The target is bacterial small ribosomal subunit protein bS16.

Target sequence: MSVKIRLARRGAKKKPFYRIVAADVESPRDGKFLESVGTYDPMVEPAAIILNEERIRYWMGEGATPTTTVKSILKKQGFSSNPA

Starting antibody Fv, with heavy and light chains each numbered sequentially: VH: EVQLVESGGGLVQPGGSLRLSCAASGFTVSISEMNWVRQAPGKGLEWVGEIQSKYYSSTTHYAESVKGRFTISRDDSKNSLYLQMNSLKTEDTAVYYCARFTVEYSDSGGHHDNSAPWGQGTTVTVSS VL: DIVMTQTPLSLSVTPGQPASISCKSSQSLVDKINIIKLNWVLQKPGQSPQRLIYEASYRSSGVPDRFSGSGSGTDFTLKISRVEAEDVGVYYCMQDKKLTTFGQGTKLEIK

Computed backbone of the complex, before any changes:
Amino acid sequence: MSVKIRLARRGAKKKPFYRIVAADVESPRDGKFLESVGTYDPMVEPAAIILNEERIRYWMGEGATPTTTVKSILKKQGFSSNPA
Amino acid sequence: EVQLVESGGGLVQPGGSLRLSCAASGFTVSISEMNWVRQAPGKGLEWVGEIQSKYYSSTTHYAESVKGRFTISRDDSKNSLYLQMNSLKTEDTAVYYCARFTVEYSDSGGHHDNSAPWGQGTTVTVSS
Amino acid sequence: DIVMTQTPLSLSVTPGQPASISCKSSQSLVDKINIIKLNWVLQKPGQSPQRLIYEASYRSSGVPDRFSGSGSGTDFTLKISRVEAEDVGVYYCMQDKKLTTFGQGTKLEIK
């Protein structure tokens, strides 16, 4: 199973709001997500980022890779990529 | 195209047992939190229990009214959910629904595939 | 353990008029990642329940835009801007933050 940690859009086009999700990249048509592990609201200043770090570590420990955008978000929040 | 179909309901005596099935199509039950909900005649909806996705170790939880008597399980190869009901009481008489409450989001942006399927229900009657 | 309290328990509405249903939870329905775990469910006569609103304010697929949800924390409202005959049934608020619980239901009838 190939899993990515990526953004999934939730809000309207003029009011974007994102889920941070663990998702199977080999889904048939529309990418389905396995778990929501955070939120990202770019419409507030400063941008609101909330992470479920325990679940993100779980997925990364299972081999999931974050997208470039998610890597940037994790770095901004001071996420520890390798606690062990 | 997402569907849930319950089966296995029927008439059973108090103290008896019955096993309900819920066949799913259009989504994978093992990666979803799945629920059983019942509705006694003329009454509101009552949550019975859940089984969490395999990513939460398939942990089950139950309403206090059924704890110790009912067991939820899943067969991933058949994409099916089960409710084993033991020591049935007359107050267990109800229509039983399986349901998925969680929301799925699309990669392509926007709010797609946000249906929360409920089955059509299967009737369990506990009567002497 | 989260108690969901709906008001009113019964509504009789003239077609074309608005309707409003309140739901209060005994605990906040905002989860660890700031998602509101409040849903509205409609059971039409003789039918299975169906979700109308998820995450307090988002309409499920196929739900007309005359339905809207609002609220945060512990206080939530479902509004129907113009009630139609097909809207009759029992409306439940439902939380899925912890072990799922339902409100008592609000029966909507056409007057």

All structures and binding effects described here are computed, not measured.

In round 1, the binder with light p.Ile33His is predicted to underperform the baseline, initially the starting design, by a wide margin. In CDR-L1, Ile33 rests against target Ser36, Val37, Gly38, Ile50 and Asn52 and makes a backbone hydrogen bond to Thr39. The histidine variant cannot be placed reliably. A flat, polar ring may fit poorly on a patch that accommodates a branched aliphatic side chain.

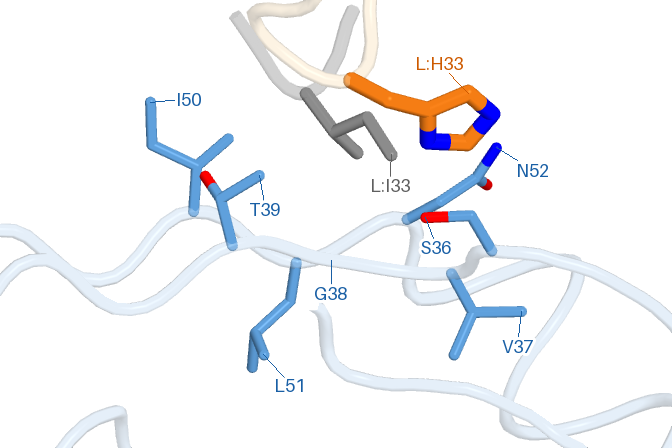
Light p.Ile33His laid onto the baseline pose, with the old side chain gray, the new one orange, and target Ser36 to Thr39 and Ile50 to Asn52 blue. Here and below, any dashes link polar atoms that lie close in one sampled model; the discussion ignores those that don't recur across predictions.

In round 2, when it comes to light p.Asn34Ser, predicted binding stays about where it was. This CDR-L1 asparagine lies against target Ile50, whereas the shorter serine only grazes Ile50 and Thr39. Elsewhere, heavy Glu104 gains a salt bridge to target Lys32, possibly offsetting the reduced packing. The mutation is not kept.

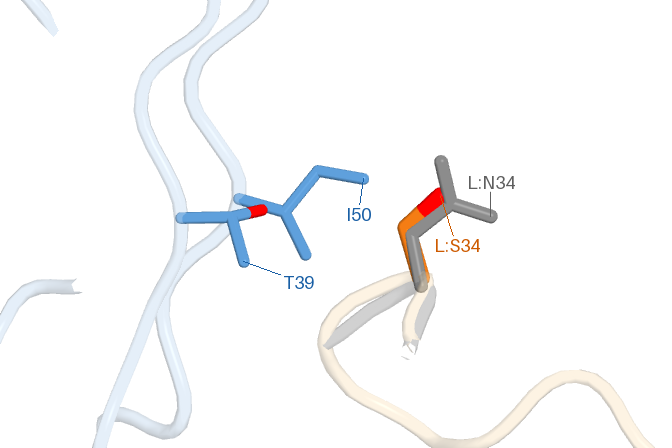
Light p.Asn34Ser beside target Thr39 and Ile50.

In round 3, the modelled affinity conferred by heavy p.Tyr55Ile and p.His111Asp trails that of the baseline. Tyr55 in CDR-H2 contacts target Met1, Leu34 and Trp59 and makes a backbone hydrogen bond to Arg55, while His111 in CDR-H3 leans on target Arg10. No dependable pose emerges for the variant. Removing an aromatic ring from a hydrophobic patch is a plausible cost, but the two effects cannot be separated.

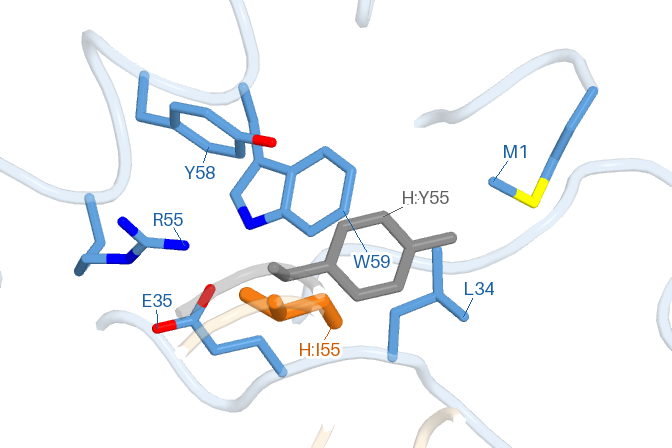
Heavy p.Tyr55Ile near target Met1, Leu34, Arg55 and Trp59.

Round 4 logs heavy p.Val103Leu. Predicted affinity is essentially maintained. Both side chains merely brush target Phe33 from CDR-H3, so the extra methylene appears to add no useful packing. Valine stays.

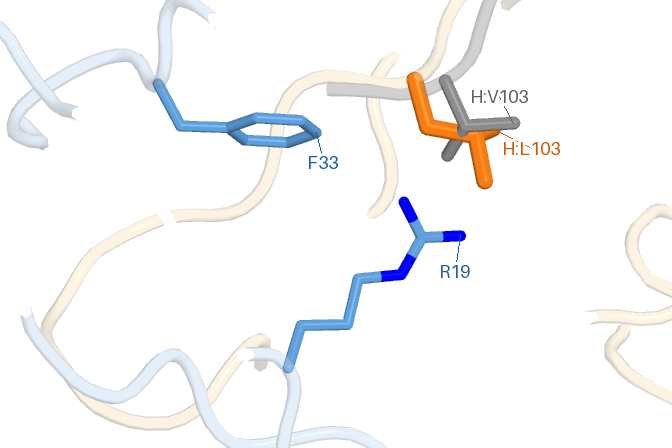
Heavy p.Val103Leu with target Arg19 and Phe33.

In round 5, the binder with heavy p.Thr102Asn and p.Val103Glu is predicted to roughly match the baseline. Position 102 has no stable target contact before or after, and position 103 loses its faint contact with target Phe33. Further along CDR-H3, Glu104 now meets target Lys32, Ser106 hydrogen-bonds to the backbone of target Asp30, and Asp107 reaches target Ala8. These additions bring no clear benefit, and neither mutation is retained.

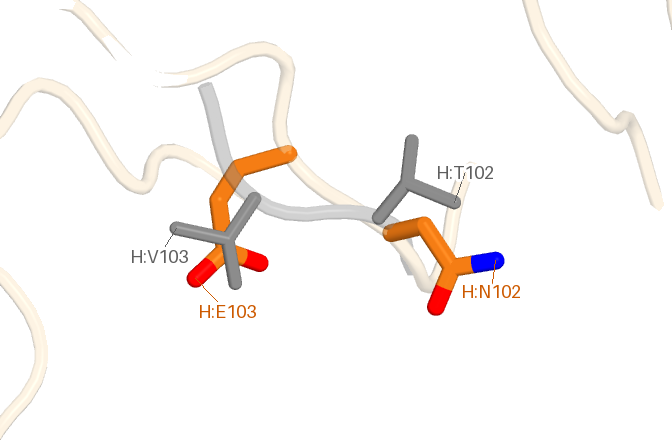
Heavy p.Thr102Asn and p.Val103Glu, with no target residue close enough to draw.

In round 6, with light p.Ile33Trp and p.Ile35Arg, computed binding gets far worse. Light Ile33 normally covers target Ser36 to Gly38, Ile50 and Asn52, and light Ile35 sits against target Arg19 and Thr39. The variant has no trustworthy pose. Tryptophan may be too bulky, in keeping with the histidine result, and arginine may be repelled by target Arg19, although neither effect is isolated.

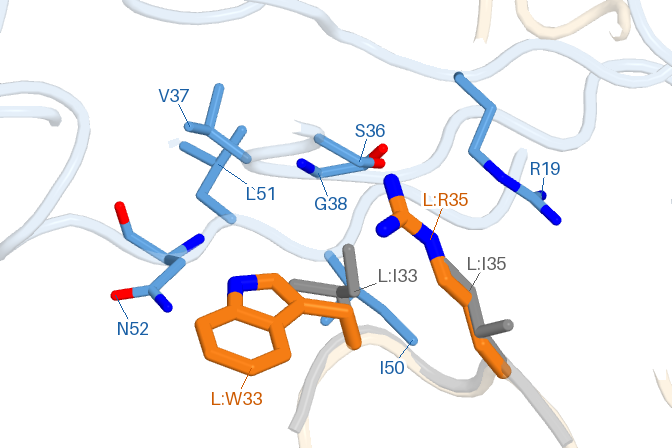
Light p.Ile33Trp and p.Ile35Arg laid onto the baseline pose near target Arg19, Ser36 to Gly38 and Ile50 to Asn52.

In round 7, the predicted affinity conferred by heavy p.Ile31Pro, p.Tyr55Pro, p.Tyr56Phe and p.Asp107Tyr falls far below that of the baseline. The original residues engage, respectively, target Lys32 and Leu34, the Trp59 patch, Glu35 through a hydrogen bond, and Arg6 through a salt bridge. The new arrangement is uncertain. The mutations remove a bonding hydroxyl and a paired charge, and the prolines may distort CDR-H1 and CDR-H2; any of these could contribute.

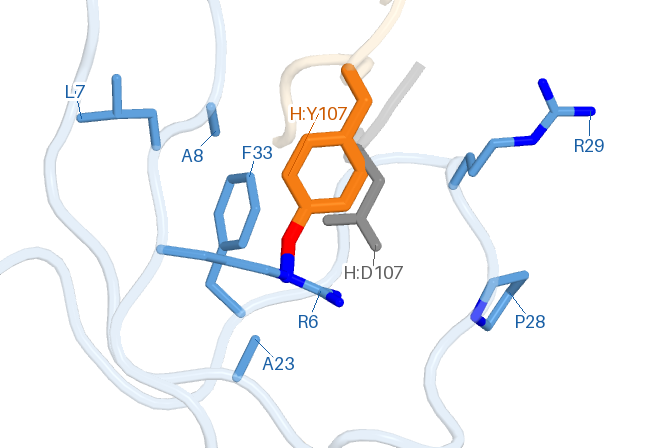
Heavy p.Asp107Tyr near target Arg6, Leu7, Ala8, Arg29 and Phe33.

Round 8 logs heavy p.His111Gly and p.Asn114Thr. Predicted affinity is improved, and both CDR-H3 mutations enter the baseline. Direct contacts do not explain the gain: glycine gives up the packing against target Arg10, and position 114 has no steady partner either way. However, light Tyr54 now meets target Arg10, heavy Glu104 meets target Phe33, and heavy Tyr55 trades target Leu34 for target Tyr58. The altered loop may let other residues settle more favorably.

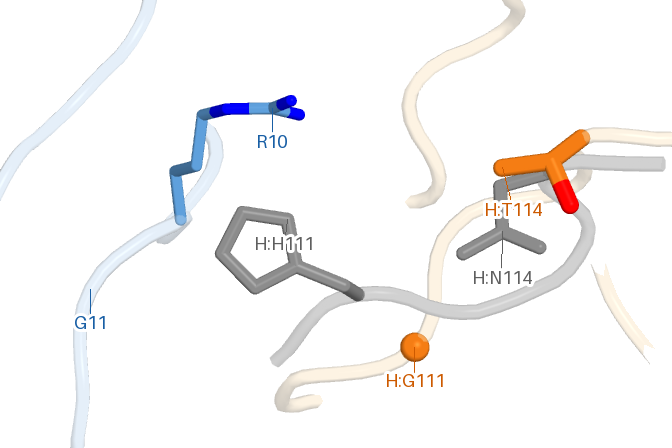
Heavy p.His111Gly and p.Asn114Thr with target Arg10 and Gly11.

In round 9, the binder with light p.Lys32Glu is predicted to underperform the baseline severely. This CDR-L1 lysine only skims target Ile50, yet the variant cannot be positioned with confidence. The contacts do not account for so large a loss; the charge reversal may disturb the loop that presents light Ile33.

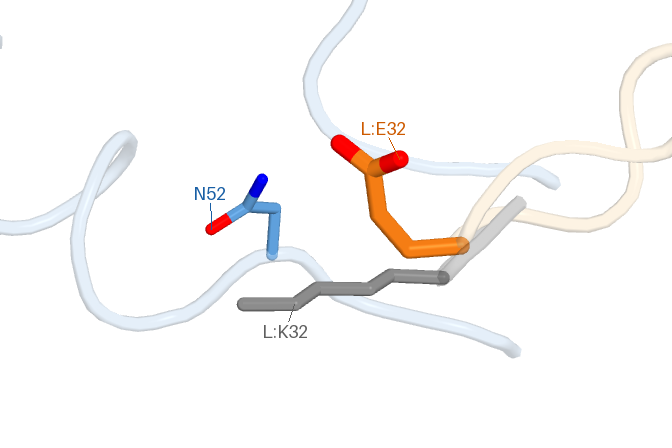
Light p.Lys32Glu near target Asn52.

In round 10, when it comes to heavy p.Ile31Leu, modelled binding gets worse. In the current baseline this CDR-H1 isoleucine scarcely reaches target Leu34, whereas leucine presses against both Met1 and Leu34. More contact is therefore no guarantee of a better prediction. The different branching might carry a conformational cost.

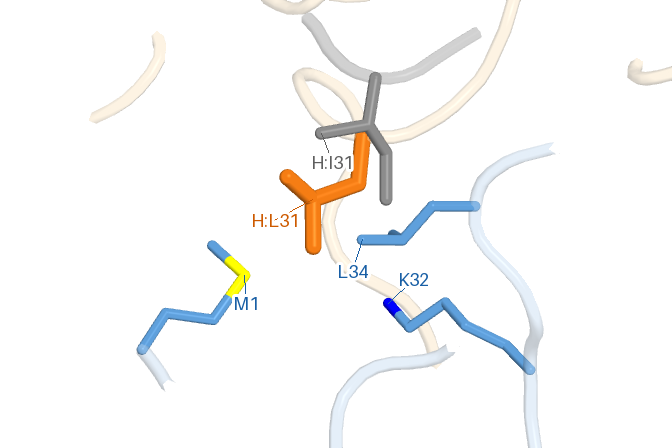
Heavy p.Ile31Leu with target Met1, Lys32 and Leu34.

In round 11, the computed affinity conferred by heavy p.Tyr56Lys exceeds that of the baseline. The CDR-H2 tyrosine hydrogen-bonds to target Glu35 and lies against Glu35 and Arg55. Lysine keeps the Glu35 packing and forms a salt bridge with it, suggesting that a positive charge suits this acidic spot better than a hydroxyl. Heavy Tyr55 also returns from target Tyr58 to Leu34. The mutation is carried forward.

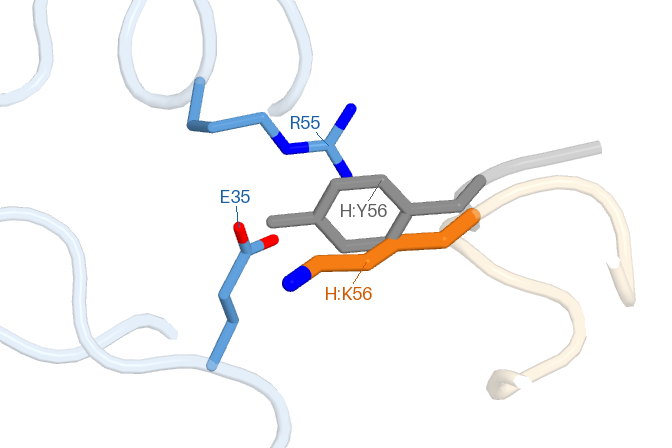
Heavy p.Tyr56Lys beside target Glu35 and Arg55.

Round 12 logs heavy p.Ser108Asp. Expected affinity is about the same. The CDR-H3 serine has no lasting target contact, and aspartate only grazes target Arg9 without forming a salt bridge. Heavy Lys56 also loses its packing against target Glu35. The baseline is unchanged.

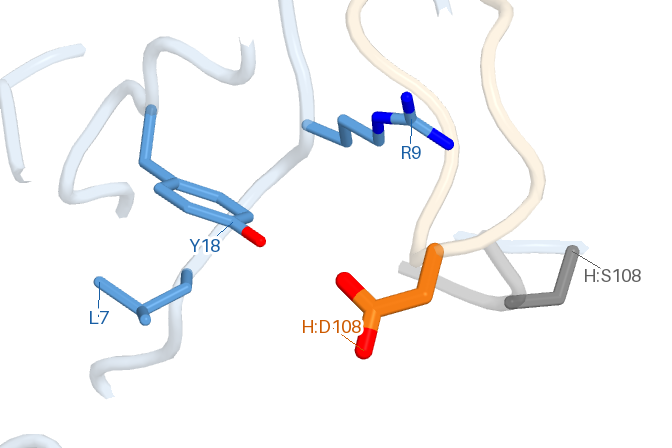
Heavy p.Ser108Asp near target Leu7, Arg9 and Tyr18, with the old binder laid onto the new pose.

In round 13, the binder with heavy p.Thr28Lys, p.Ile31Leu, p.Lys56Tyr and p.Val103Glu is predicted to fall far short of the baseline. Position 28 in CDR-H1 loses its slight contact with target Lys32, position 31 still meets Leu34, and position 103 only brushes Arg10, Arg19 and Phe33. Heavy Tyr56 replaces the salt bridge to target Glu35 with a hydrogen bond, and heavy Tyr105 loses its hold on target Arg19. Heavy Leu31 and Tyr56 are each disfavored in single comparisons, so both probably contribute.

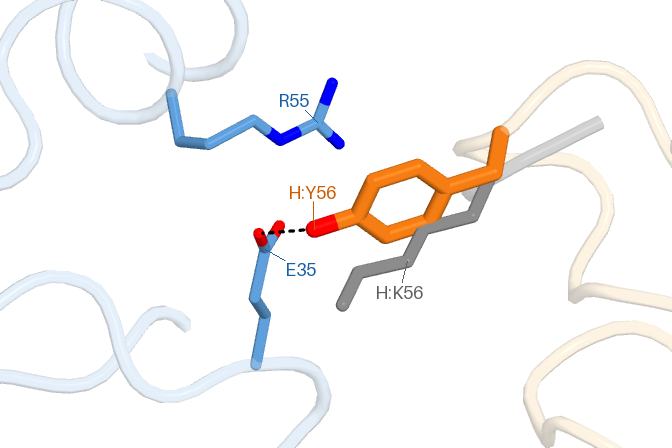
Heavy p.Lys56Tyr beside target Glu35 and Arg55.

In round 14, with heavy p.Tyr105Leu and p.Asp113Leu plus light p.Asn34Gly and p.Glu55Asp, predicted binding gets better. In CDR-H3, Leu105 gives up the hydrogen bond to target Arg19 but packs against Arg10 as well as Arg19 and Phe33. Heavy Leu113 reaches target Asp30 and Phe33, where aspartate had no stable contact and may have been repelled by Asp30. Light Gly34 largely releases target Ile50, while light Asp55 in CDR-L2 keeps the salt bridges to target Arg10 and Arg19 and adds packing against Arg10.

The pose also shifts: heavy Arg100 pairs with target Asp30, heavy Val103 meets target Arg19, and heavy Glu104 forms a backbone-to-backbone hydrogen bond with target Gly11. All four mutations join the baseline, although none can be credited individually.

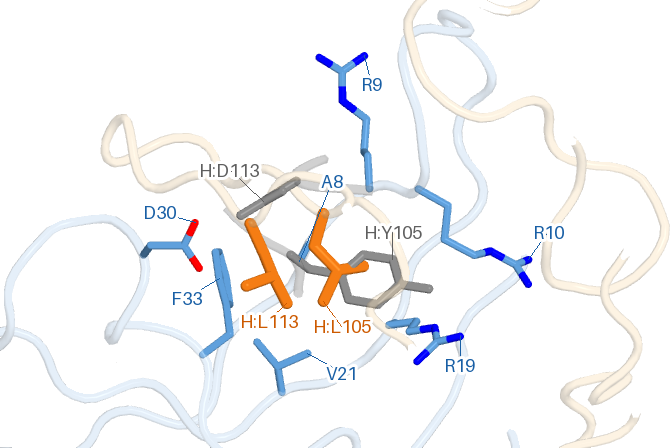
Heavy p.Tyr105Leu and p.Asp113Leu near target Arg10, Arg19, Asp30 and Phe33.

In round 15, the modelled affinity conferred by heavy p.Lys56Tyr, p.Ser108Asp and p.Gly111Glu plus light p.Asp55Glu trails far behind that of the baseline. Heavy Tyr56 again hydrogen-bonds to target Glu35, and light Glu55 keeps its salt bridges but no longer packs against target Arg10. Neither new CDR-H3 acid finds a steady partner, and position 111 stops brushing target Lys32 and Phe33. The pose moves and the contacts just gained by heavy Arg100, Val103 and Glu104 disappear, which may explain much of the decline.

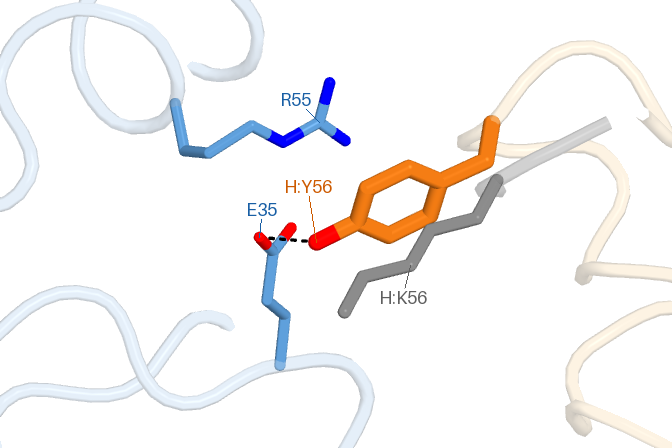
Heavy p.Lys56Tyr with target Glu35 and Arg55.

Round 16 logs heavy p.Gly26Tyr, p.Tyr55Phe and p.Val103Asp plus light p.Tyr58Asp. Predicted affinity is greatly worsened. Heavy position 26 loses a marginal contact with target Asp30, while heavy Phe55 preserves the tyrosine's contacts. Heavy Asp103 swaps packing for a salt bridge with target Arg19, and light Asp58 in CDR-L2 swaps packing and a hydrogen bond for one with target Arg10. However, the pose shifts, separating heavy Arg100 from target Asp30 and breaking the backbone bonds from heavy Glu104 and Ser106 to target Gly11 and Arg9. The new charge pairs apparently do not compensate.

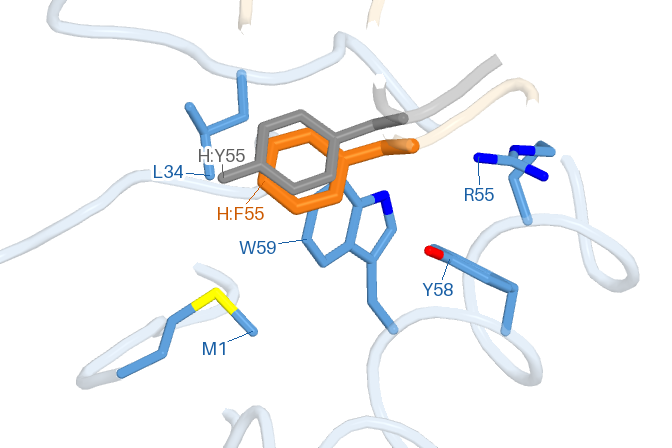
Heavy p.Tyr55Phe with target Met1, Leu34, Arg55, Tyr58 and Trp59.

The best design is that of round 14, which has a confidently modelled interface and is predicted to bind far better than the start. It carries heavy p.Tyr56Lys, p.Tyr105Leu, p.His111Gly, p.Asp113Leu and p.Asn114Thr, and light p.Asn34Gly and p.Glu55Asp.

Final sequence: VH: EVQLVESGGGLVQPGGSLRLSCAASGFTVSISEMNWVRQAPGKGLEWVGEIQSKYKSSTTHYAESVKGRFTISRDDSKNSLYLQMNSLKTEDTAVYYCARFTVELSDSGGGHLTSAPWGQGTTVTVSS VL: DIVMTQTPLSLSVTPGQPASISCKSSQSLVDKIGIIKLNWVLQKPGQSPQRLIYDASYRSSGVPDRFSGSGSGTDFTLKISRVEAEDVGVYYCMQDKKLTTFGQGTKLEIK

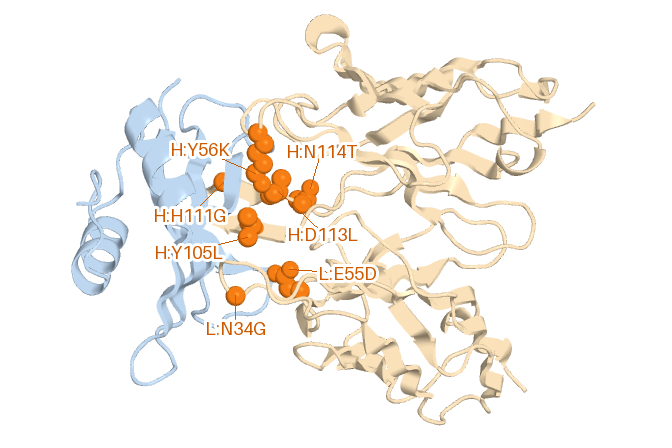
The whole final complex, with the target pale blue, the binder pale orange, and side chains that differ from the start as orange spheres.

For bS16, the predictions favor hydrophobic packing combined with well-placed charges. On the light chain, this means aliphatic Ile33 along target Ser36 to Thr39, Ile35 against target Arg19, an acid at position 55 pairing with target Arg10 and Arg19, and tyrosines at 54 and 58 against target Arg10. On the heavy chain, they favor Ile31 against target Leu34, an aromatic ring at 55 on target Met1, Leu34 and Trp59, and lysine at 56 beside target Glu35, although that salt bridge is absent from the final model. The preferred CDR-H3 sets leucines at 105 and 113 against target Phe33, pairs Arg100 with target Asp30 and Asp107 with target Arg6 and Lys32, and bonds through its backbone to target Arg9 and Gly11.

The predictions disfavor histidine or tryptophan at light 33, glutamate at light 32 and leucine at heavy 31, with tryptophan judged only in combination. Although the site is rich in arginine, no variant that places an acid at a previously non-acidic position improves predicted binding, so preserving the fit of CDR-H3 appears more valuable than adding negative charge.